Engineer: The target is a bacterial anti-sigma factor antagonist.

Target sequence: MEIKLETINNITILNVEGDIFAEDSMKLKDALDKLFQSNKIKVILNLDKTNVISSVGLGVILAALIKFRKYSGDICLCLVKDFVKKVLKTTKVDNIVEAYENVAAAVEALS

Starting binder: MRKKIILTKKELKELFAKILERALKEFEKDGDTEELRLFFEPGMSIDEQIEKNEKILKDFFKDDEQ

Computed backbone of the complex, before any changes:
């Protein structure tokens, strides 16, 4: 799994390239921690190249989301594929995290 | 403002246990879906997954206790 960063205004986009298994969760956690410590707390996770997410990976996203929201930030998703979308619905995490059809829609929502 | 859910550390821990429980129930209900099977990684027990998520919570929120 690789993570590539982009910035649009005060919003950071994490382009996740590959699946998010437990072994990748620390890399994702470290990236989100660095953004938090830099006060870059409006974040989009672009999952257009992510077919699978594990329970541990989902845990990282949720923990970071709650922490960011505590400080008036937010984390949202975009370009979520069928498996991950089914996971979010089955777990009812889709009631907590917002997912958008594309990067532009997510940027507008966080602006 | 539509909804921005904010949870305490305790509530988030409880939510994560519910996430695993819901996923497991749907897996058993539908028989054996490959998609949900990938969610519960091979070679890691449910207890191990709970422990890893508790460590993630602890690490993310340790600064709140300093």
């Amino acid at each position: 799994m690789e993570i590539k960063l982009e910035t649009i205004n005060n919003i950071t986009i994490l382009n996740v390239e590959g699946d998010i298994f437990a072994e990748d969760s620390m890399k994702l956690k470290d990236a989100l921690d660095k953004l938090f410590q830099s006060n870059k707390i409006k974040v989009i996770l672009n999952l257009d190249k992510t077919n699978v997410i594990s329970s541990v990976g989902l845990g990282v996203i949720l923990a970071a989301l709650i922490k960011f929201r505590k400080y008036s930030g937010d984390i949202c998703l975009c370009l979520v594929k069928d498996f991950v979308k089914k996971v979010l619905k089955t777990t009812k995490v889709d009631n907590i995290v917002e997912a958008y059809e594309n990067v532009a829609a997510a940027v507008e929502a966080l602006s | 403002m539509r909804k921005k859910i904010i949870l305490t550390k305790k509530e988030l821990k409880e939510l994560f246990a519910k996430i695993l429980e819901r996923a497991l129930k749907e897996f058993e209900k539908d028989g054996d879906t490959e998609e949900l099977r990938l969610f519960f990684e091979p070679g890691m027990s449910i207890d191990e997954q709970i422990e890893k998520n508790e460590k993630i919570l602890k690490d993310f929120f340790k600064d709140d206790e300093q």

Every structure and binding effect discussed here is computed, not measured.

The first candidate makes K4L and L7F in the binder's opening loop, where Lys4 forms a salt bridge with target Asp74 and Leu7 rests on target Ile66. What happens?

Analyst: Predicted binding is weaker. Phe7 still meets target Ile66, but Leu4 finds no lasting partner. Losing the charge pair may be responsible, though the changes are not separated.

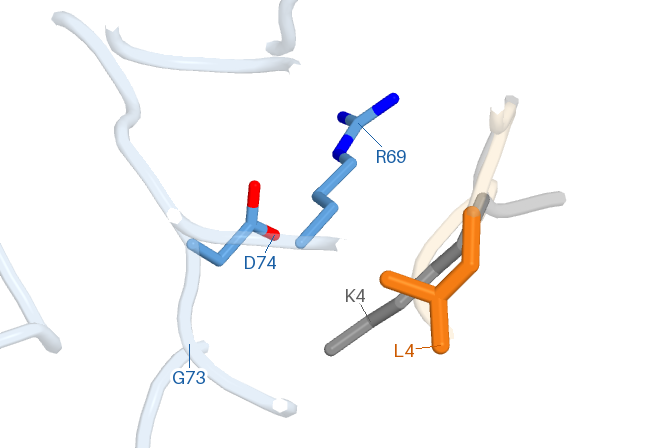
K4L near target Arg69 and Asp74, with the old side chain gray, the new one orange and target residues blue. These views use one predicted model apiece and draw its polar contacts as dashes; the text follows the consensus of the predictions, so the two can differ.

Engineer: What about R22I with F60S? Arg22 in helix 1 touches target Lys92 and hydrogen-bonds to the Thr91 backbone. Phe60 in helix 3 lies against target Lys29, Val60, Ala63, Ala64 and Lys67.

Analyst: Predicted affinity decreases, and the binder cannot be placed reliably. Removing either the hydrogen bond or the broadly packed ring could explain it.

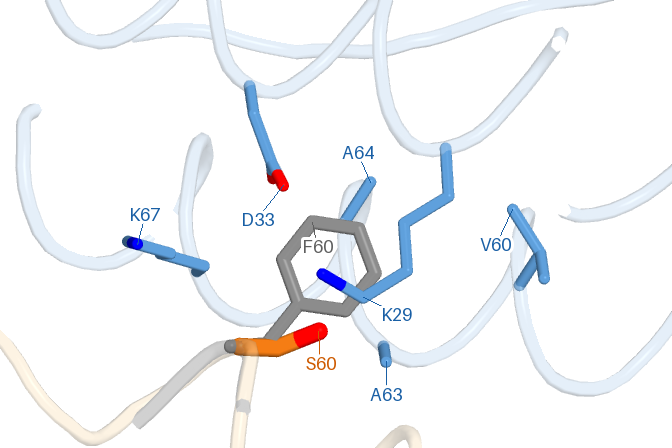
F60S among target Lys29, Val60, Ala63, Ala64 and Lys67.

Engineer: And R2S? Arg2, in the opening loop, has no stable contact with the target.

Analyst: Predicted binding is essentially unchanged. Ser2 is equally unengaged, suggesting this position contributes little. The starting binder remains the best design so far.

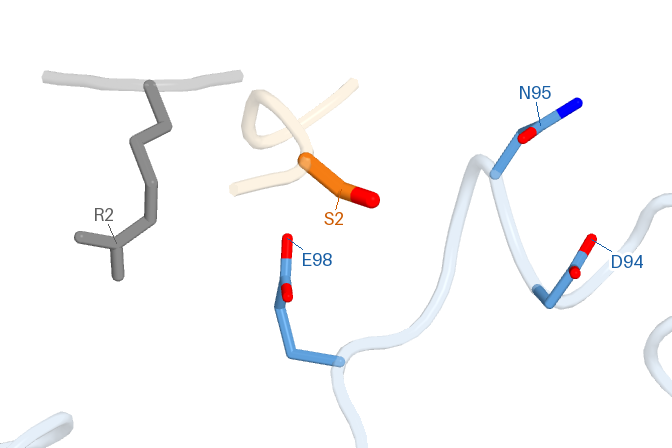
R2S near target Asp94, Asn95 and Glu98, with the old binder laid onto the new pose.

Engineer: Next come I19V and F27W in helix 1, with E35M in helix 2. Ile19 touches target Thr91 and Val93, Phe27 has no steady partner, and Glu35 meets target Phe83 and pairs with Lys86.

Analyst: Predicted binding is stronger, and all three changes carry forward. Val19 keeps target Thr91, while Trp27 reaches target Val87 and Thr90, hydrogen-bonding to the latter. Met35 lies along target Phe83 and Lys86, and binder Asp32 takes over the salt bridge. Tryptophan's larger ring and hydrogen-bond donor plausibly help, but no single change can be credited.

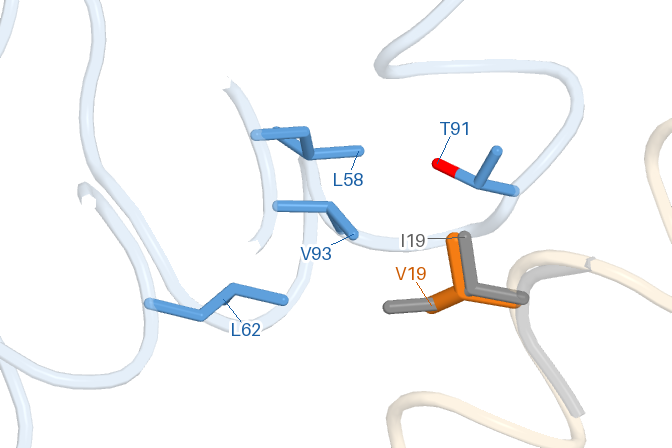
I19V near target Leu58, Leu62, Thr91 and Val93.

Engineer: On that design, how do R2I and F60M fare? Arg2 grazes target Asn95, and Phe60 sits between target Lys29, Asp33 and the helix running through Val60 and Lys67.

Analyst: This candidate is far less likely to bind, by the model, and has no dependable bound arrangement. Methionine is hydrophobic, but its flexible chain may be a poor substitute for a flat ring. R2I could also contribute.

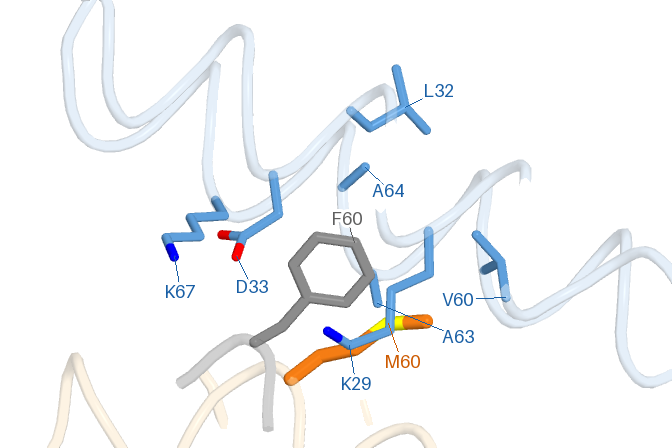
F60M near target Lys29, Ala64 and Lys67, with the variant laid onto the earlier design's pose.

Engineer: What does L38K do alone? Leu38, in helix 2, contacts target Val52 and Phe83.

Analyst: Predicted affinity stays about level, so the change is not kept. Lys38 touches the same residues, probably because the carbon stretch of its side chain can stand in for leucine.

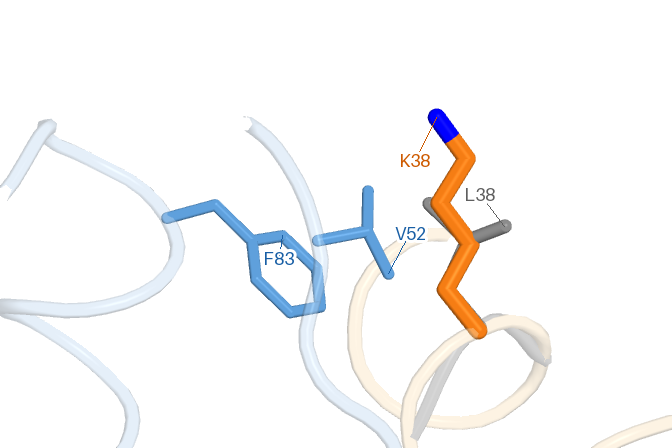
L38K beside target Val52 and Phe83.

Engineer: Consider K3L, V19Q and F61L. Loop residue Lys3 leans on target Glu98, Val19 on target Thr91, and Phe61 in helix 3 on target Ala63 and Lys67.

Analyst: Predicted binding is greatly reduced, leaving the new contacts uncertain. A polar glutamine at 19 or the missing ring at 61 might disrupt nonpolar packing, but neither is tested alone.

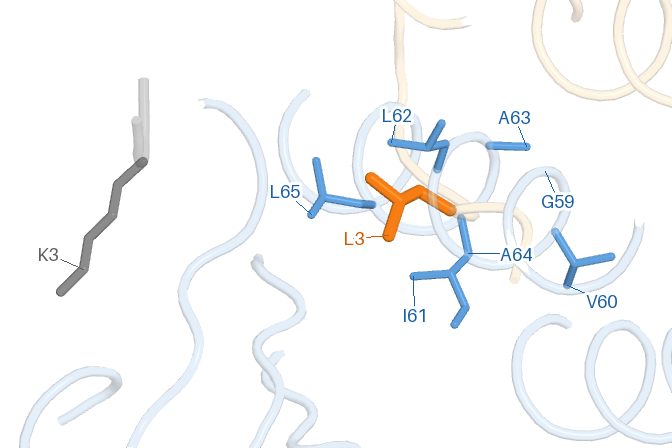
K3L with target Gly59 through Leu65, the variant laid onto the earlier design's pose.

Engineer: And K3Y, A23K and E41L? Lys3 contacts target Glu98, and Ala23 in helix 1 brushes target Thr90 and Thr91. Loop residue Glu41 touches target Ala22 and Val56 and hydrogen-bonds to Ser54.

Analyst: Predicted affinity decreases sharply, and no trustworthy complex emerges. Leucine's side chain cannot accept that hydrogen bond, and lysine may crowd a space suited to alanine. Either could matter.

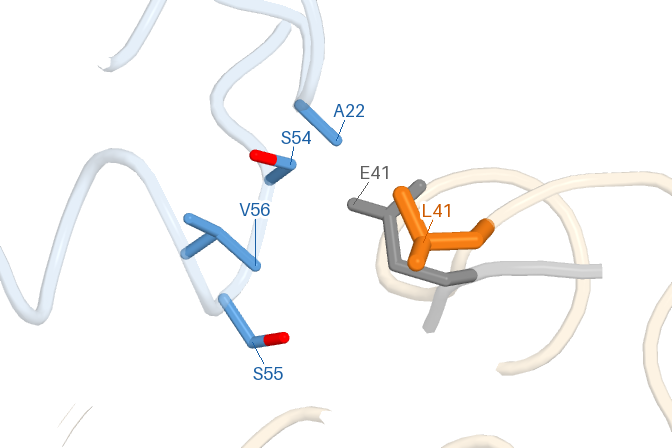
E41L near target Ala22, Ser54, Ser55 and Val56.

Engineer: Now I6V, L38G and F39H. Loop residue Ile6 skims target Arg69, and Leu38 covers target Val52 and Phe83. Phe39 in helix 2 nestles against target Ser54, Ser55, Leu58 and Val87, with a backbone hydrogen bond to Ser55.

Analyst: Together they are predicted to weaken binding greatly, and the binder's position becomes unclear. Glycine removes packing and can loosen a helix, while histidine makes the ring more polar, so this hydrophobic patch may come apart.

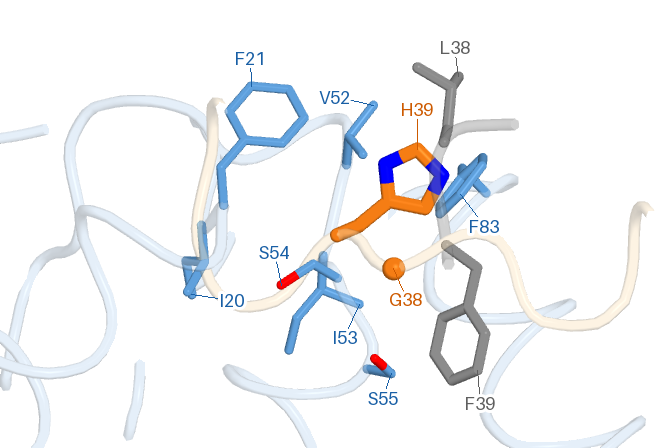
F39H and L38G near target Val52, Ser54, Ser55 and Phe83, with the variant laid onto the earlier design's pose.

Engineer: What if L38K comes with R2K? Leu38 meets target Val52 and Phe83, while Arg2 only just reaches target Asn95.

Analyst: Predicted binding is about the same, and neither is adopted. Lys38 preserves its contacts and Lys2 brushes target Glu98, consistent with both positions tolerating lysine.

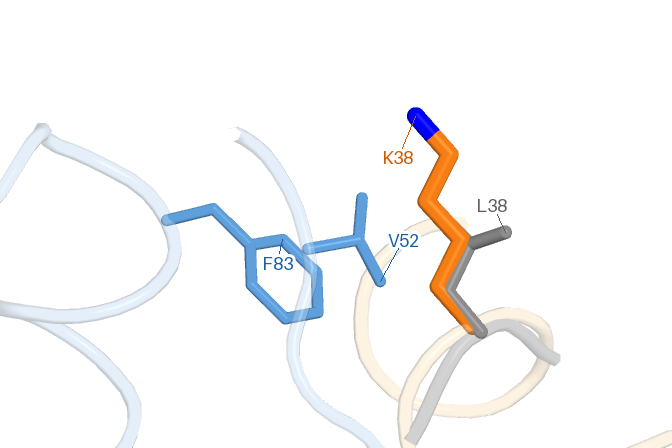
L38K next to target Val52 and Phe83.

Engineer: How about L15S, L38F and D64P? Leu15 in helix 1 contacts target Ile96, Leu38 contacts target Val52 and Phe83, and Asp64 in helix 3 lightly touches target Lys70 and Tyr71.

Analyst: Predicted binding is much weaker, with no reliable placement. Serine gives up hydrophobic surface, phenylalanine may be too bulky, and proline can disturb a helix. Their shares cannot be told apart.

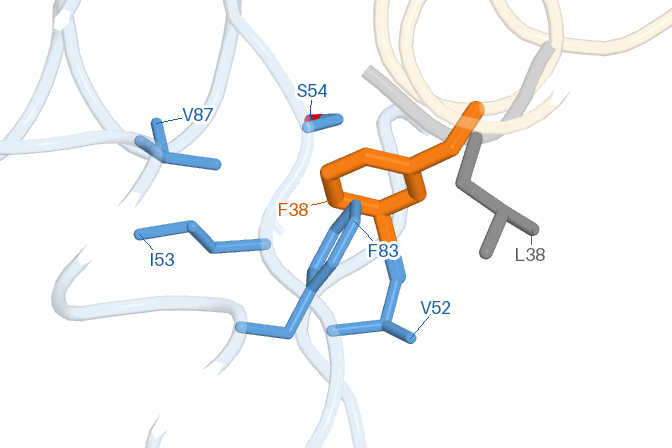
L38F near target Val52, Phe83 and Val87.

Engineer: Take F60K by itself. The ring contacts target Lys29, Asp33, Val60, Ala63, Ala64 and Lys67.

Analyst: Predicted binding is reduced. Lys60 only grazes target Lys29, Asp33 and Lys67, losing the valine and alanines. This isolates position 60: the site seems to want a broad nonpolar face, and a positive charge between two target lysines probably suits it poorly.

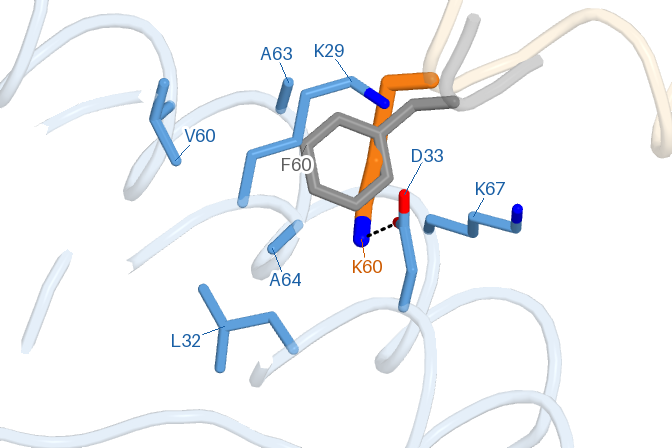
F60K among target Lys29, Asp33, Val60, Ala64 and Lys67.

Engineer: What of K3I, V19T and L57H? Lys3 touches target Glu98, Val19 target Thr91, and Leu57 in helix 3 target Ala63.

Analyst: Predicted affinity decreases. Ile3 loses steady contact, while Thr19 and His57 keep their partners. Adding polar groups where nonpolar side chains sat may carry a cost, though the contacts do not settle the cause.

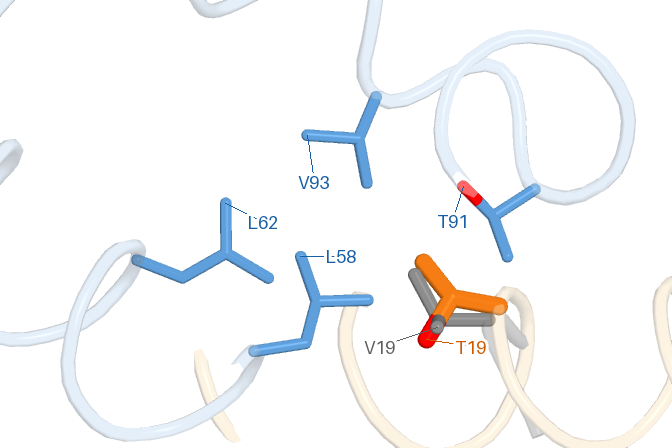
V19T near target Leu58, Leu62, Thr91 and Val93.

Engineer: Suppose L38K is paired with L57V. Leu38 rests on target Val52 and Phe83, and Leu57 on target Ala63.

Analyst: Predicted binding is improved, making this the best design so far. Lys38 retains its partners, Val57 hardly reaches target Ala63, and binder Leu15 gains target Leu62. Since L38K alone is neutral, L57V appears to matter, by itself or in combination. A smaller side chain might let the helices settle differently.

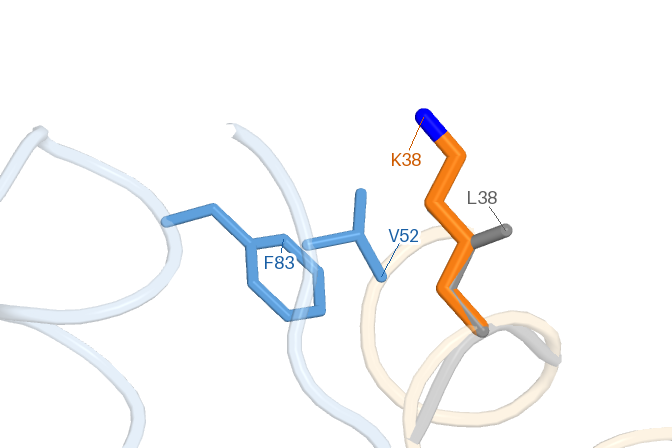
L38K alongside target Val52 and Phe83.

Engineer: From there, what do L20M, D32E and F39L do? Leu20 in helix 1 grazes target Ser55, loop residue Asp32 pairs with target Lys86, and Phe39 contacts target Ser54, Ser55, Leu58 and Val87.

Analyst: By the model, the candidate is much less likely to bind. Met20 settles against target Ser55, but Glu32 loses the salt bridge. Leu39 keeps the backbone hydrogen bond yet no longer reaches target Leu58. Both losses are plausible causes.

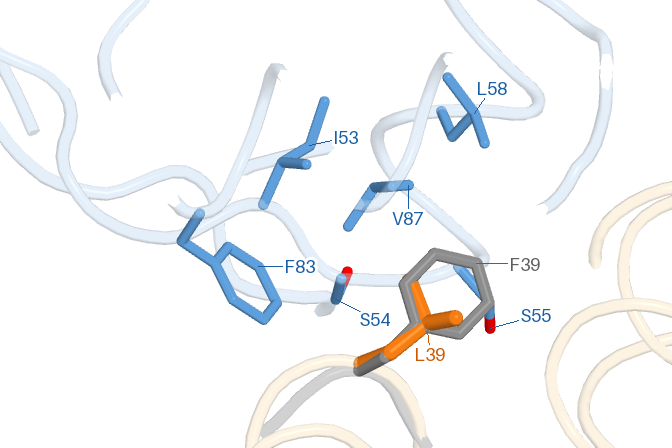
F39L near target Ser54, Ser55, Leu58 and Val87.

Engineer: And F40L? Phe40 sits in the loop after helix 2, without a lasting target contact.

Analyst: Predicted affinity increases, and the change is kept. Leu40 has no steady contact either, so nothing local explains the gain. Binder Ile56 now reaches target Met26 and Lys29, which hints at an indirect effect through the binder's own packing.

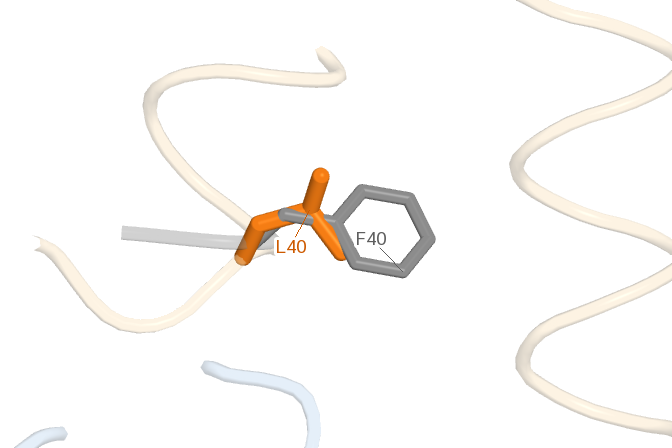
F40L, with no target residue close enough to be drawn.

Engineer: What about I5E? In the opening loop, Ile5 lies against target Ile96, and its backbone hydrogen-bonds to target Arg69.

Analyst: That is predicted to weaken binding. Glu5 only brushes target Ile66, Arg69 and Ile96, and the hydrogen bond disappears. Despite the nearby arginine, hydrophobic packing seems to hold this loop better than a negative charge does.

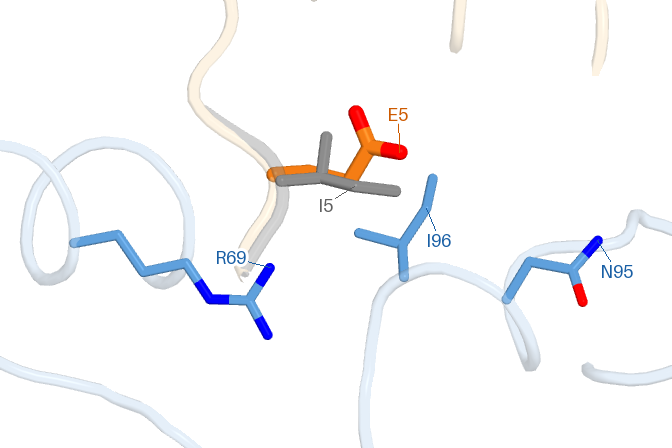
I5E near target Arg69, Asn95 and Ile96.

Engineer: Helix 1 now takes L15F, F16L and L24K. Leu15 touches target Leu62 and Ile96, Phe16 covers target Ser55 and Gly59, and Leu24 has no stable target partner.

Analyst: Predicted binding is weaker. Phe15 adds target Val93, Leu16 trades target Ser55 for Leu62, and Lys24 stays off the interface. A flat ring may cover the small serine and glycine better, or Lys24 may unsettle the fold. The contacts give no clear answer.

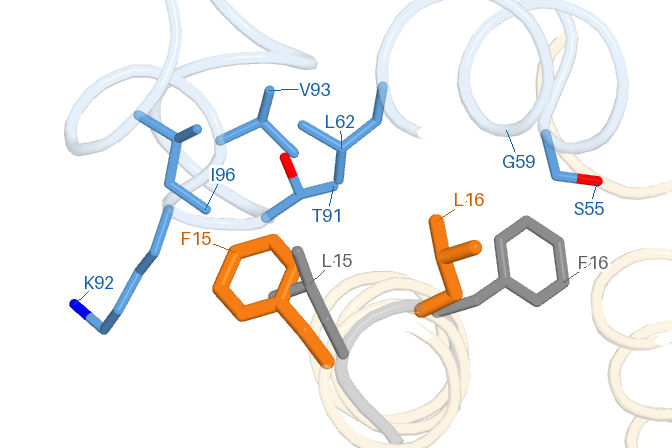
L15F and F16L near target Ser55, Gly59, Leu62, Val93 and Ile96.

Engineer: How does R2S fare on the best design so far, where Arg2 lightly touches target Glu98?

Analyst: Predicted binding is practically unchanged, so arginine stays. Ser2 hydrogen-bonds to target Glu98, but such a bond at a chain end probably offers little over bonding to water.

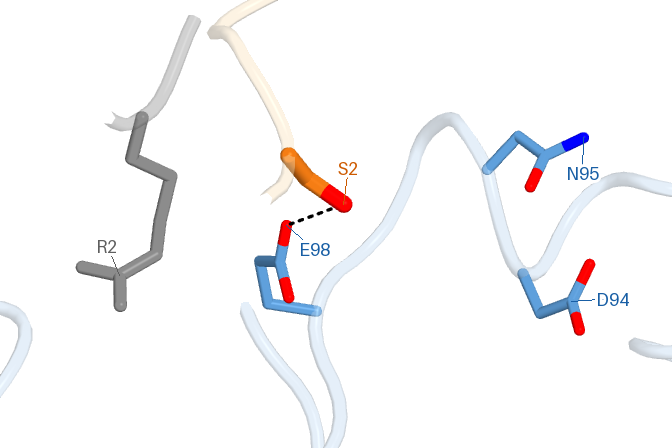
R2S near target Asp94, Asn95 and Glu98, with the old binder laid onto the new pose.

Engineer: Which design comes out best overall?

Analyst: The one carrying I19V, F27W, E35M, L38K, F40L and L57V. Its predicted binding is far stronger than the starting binder's, and its interface is modelled with confidence.

Final sequence: MRKKIILTKKELKELFAKVLERALKEWEKDGDTEMLRKFLEPGMSIDEQIEKNEKIVKDFFKDDEQ

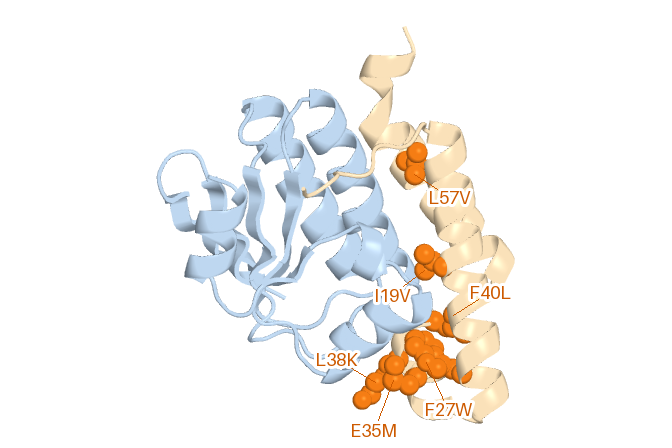
The whole final complex, with the target pale blue, the binder pale orange and side chains that differ from the start as orange spheres.

Engineer: So what does this target want from a binder?

Analyst: The predictions favor broad hydrophobic coverage with well-placed aromatic rings. Single changes give the clearest support to binder Phe60, between target Lys29 and Lys67, and binder Ile5, against target Ile96. Combined changes also point to rings at binder Phe39 against target Leu58 and Val87, Phe16 over target Gly59, and Trp27 beside target Thr90, with aliphatic side chains at binder positions 15 and 19.

Around these, the favored design keeps salt bridges from binder Lys4 to target Asp74 and binder Asp32 to target Lys86, plus hydrogen bonds from binder Arg22 to target Thr91 and binder Glu41 to target Ser54. Binder position 38 accepts leucine or lysine, and position 2 accepts arginine, serine or lysine. The smaller hydrophobic residues Leu40 and Val57 are favored despite little direct contact, the latter alongside Lys38.

The predictions argue against replacing Phe60 or putting glutamate at position 5. With less certainty, because those changes come in groups, they also disfavor replacing Phe39, making positions 15 or 19 polar, removing the polar links, and putting glycine or proline into the contacting helices.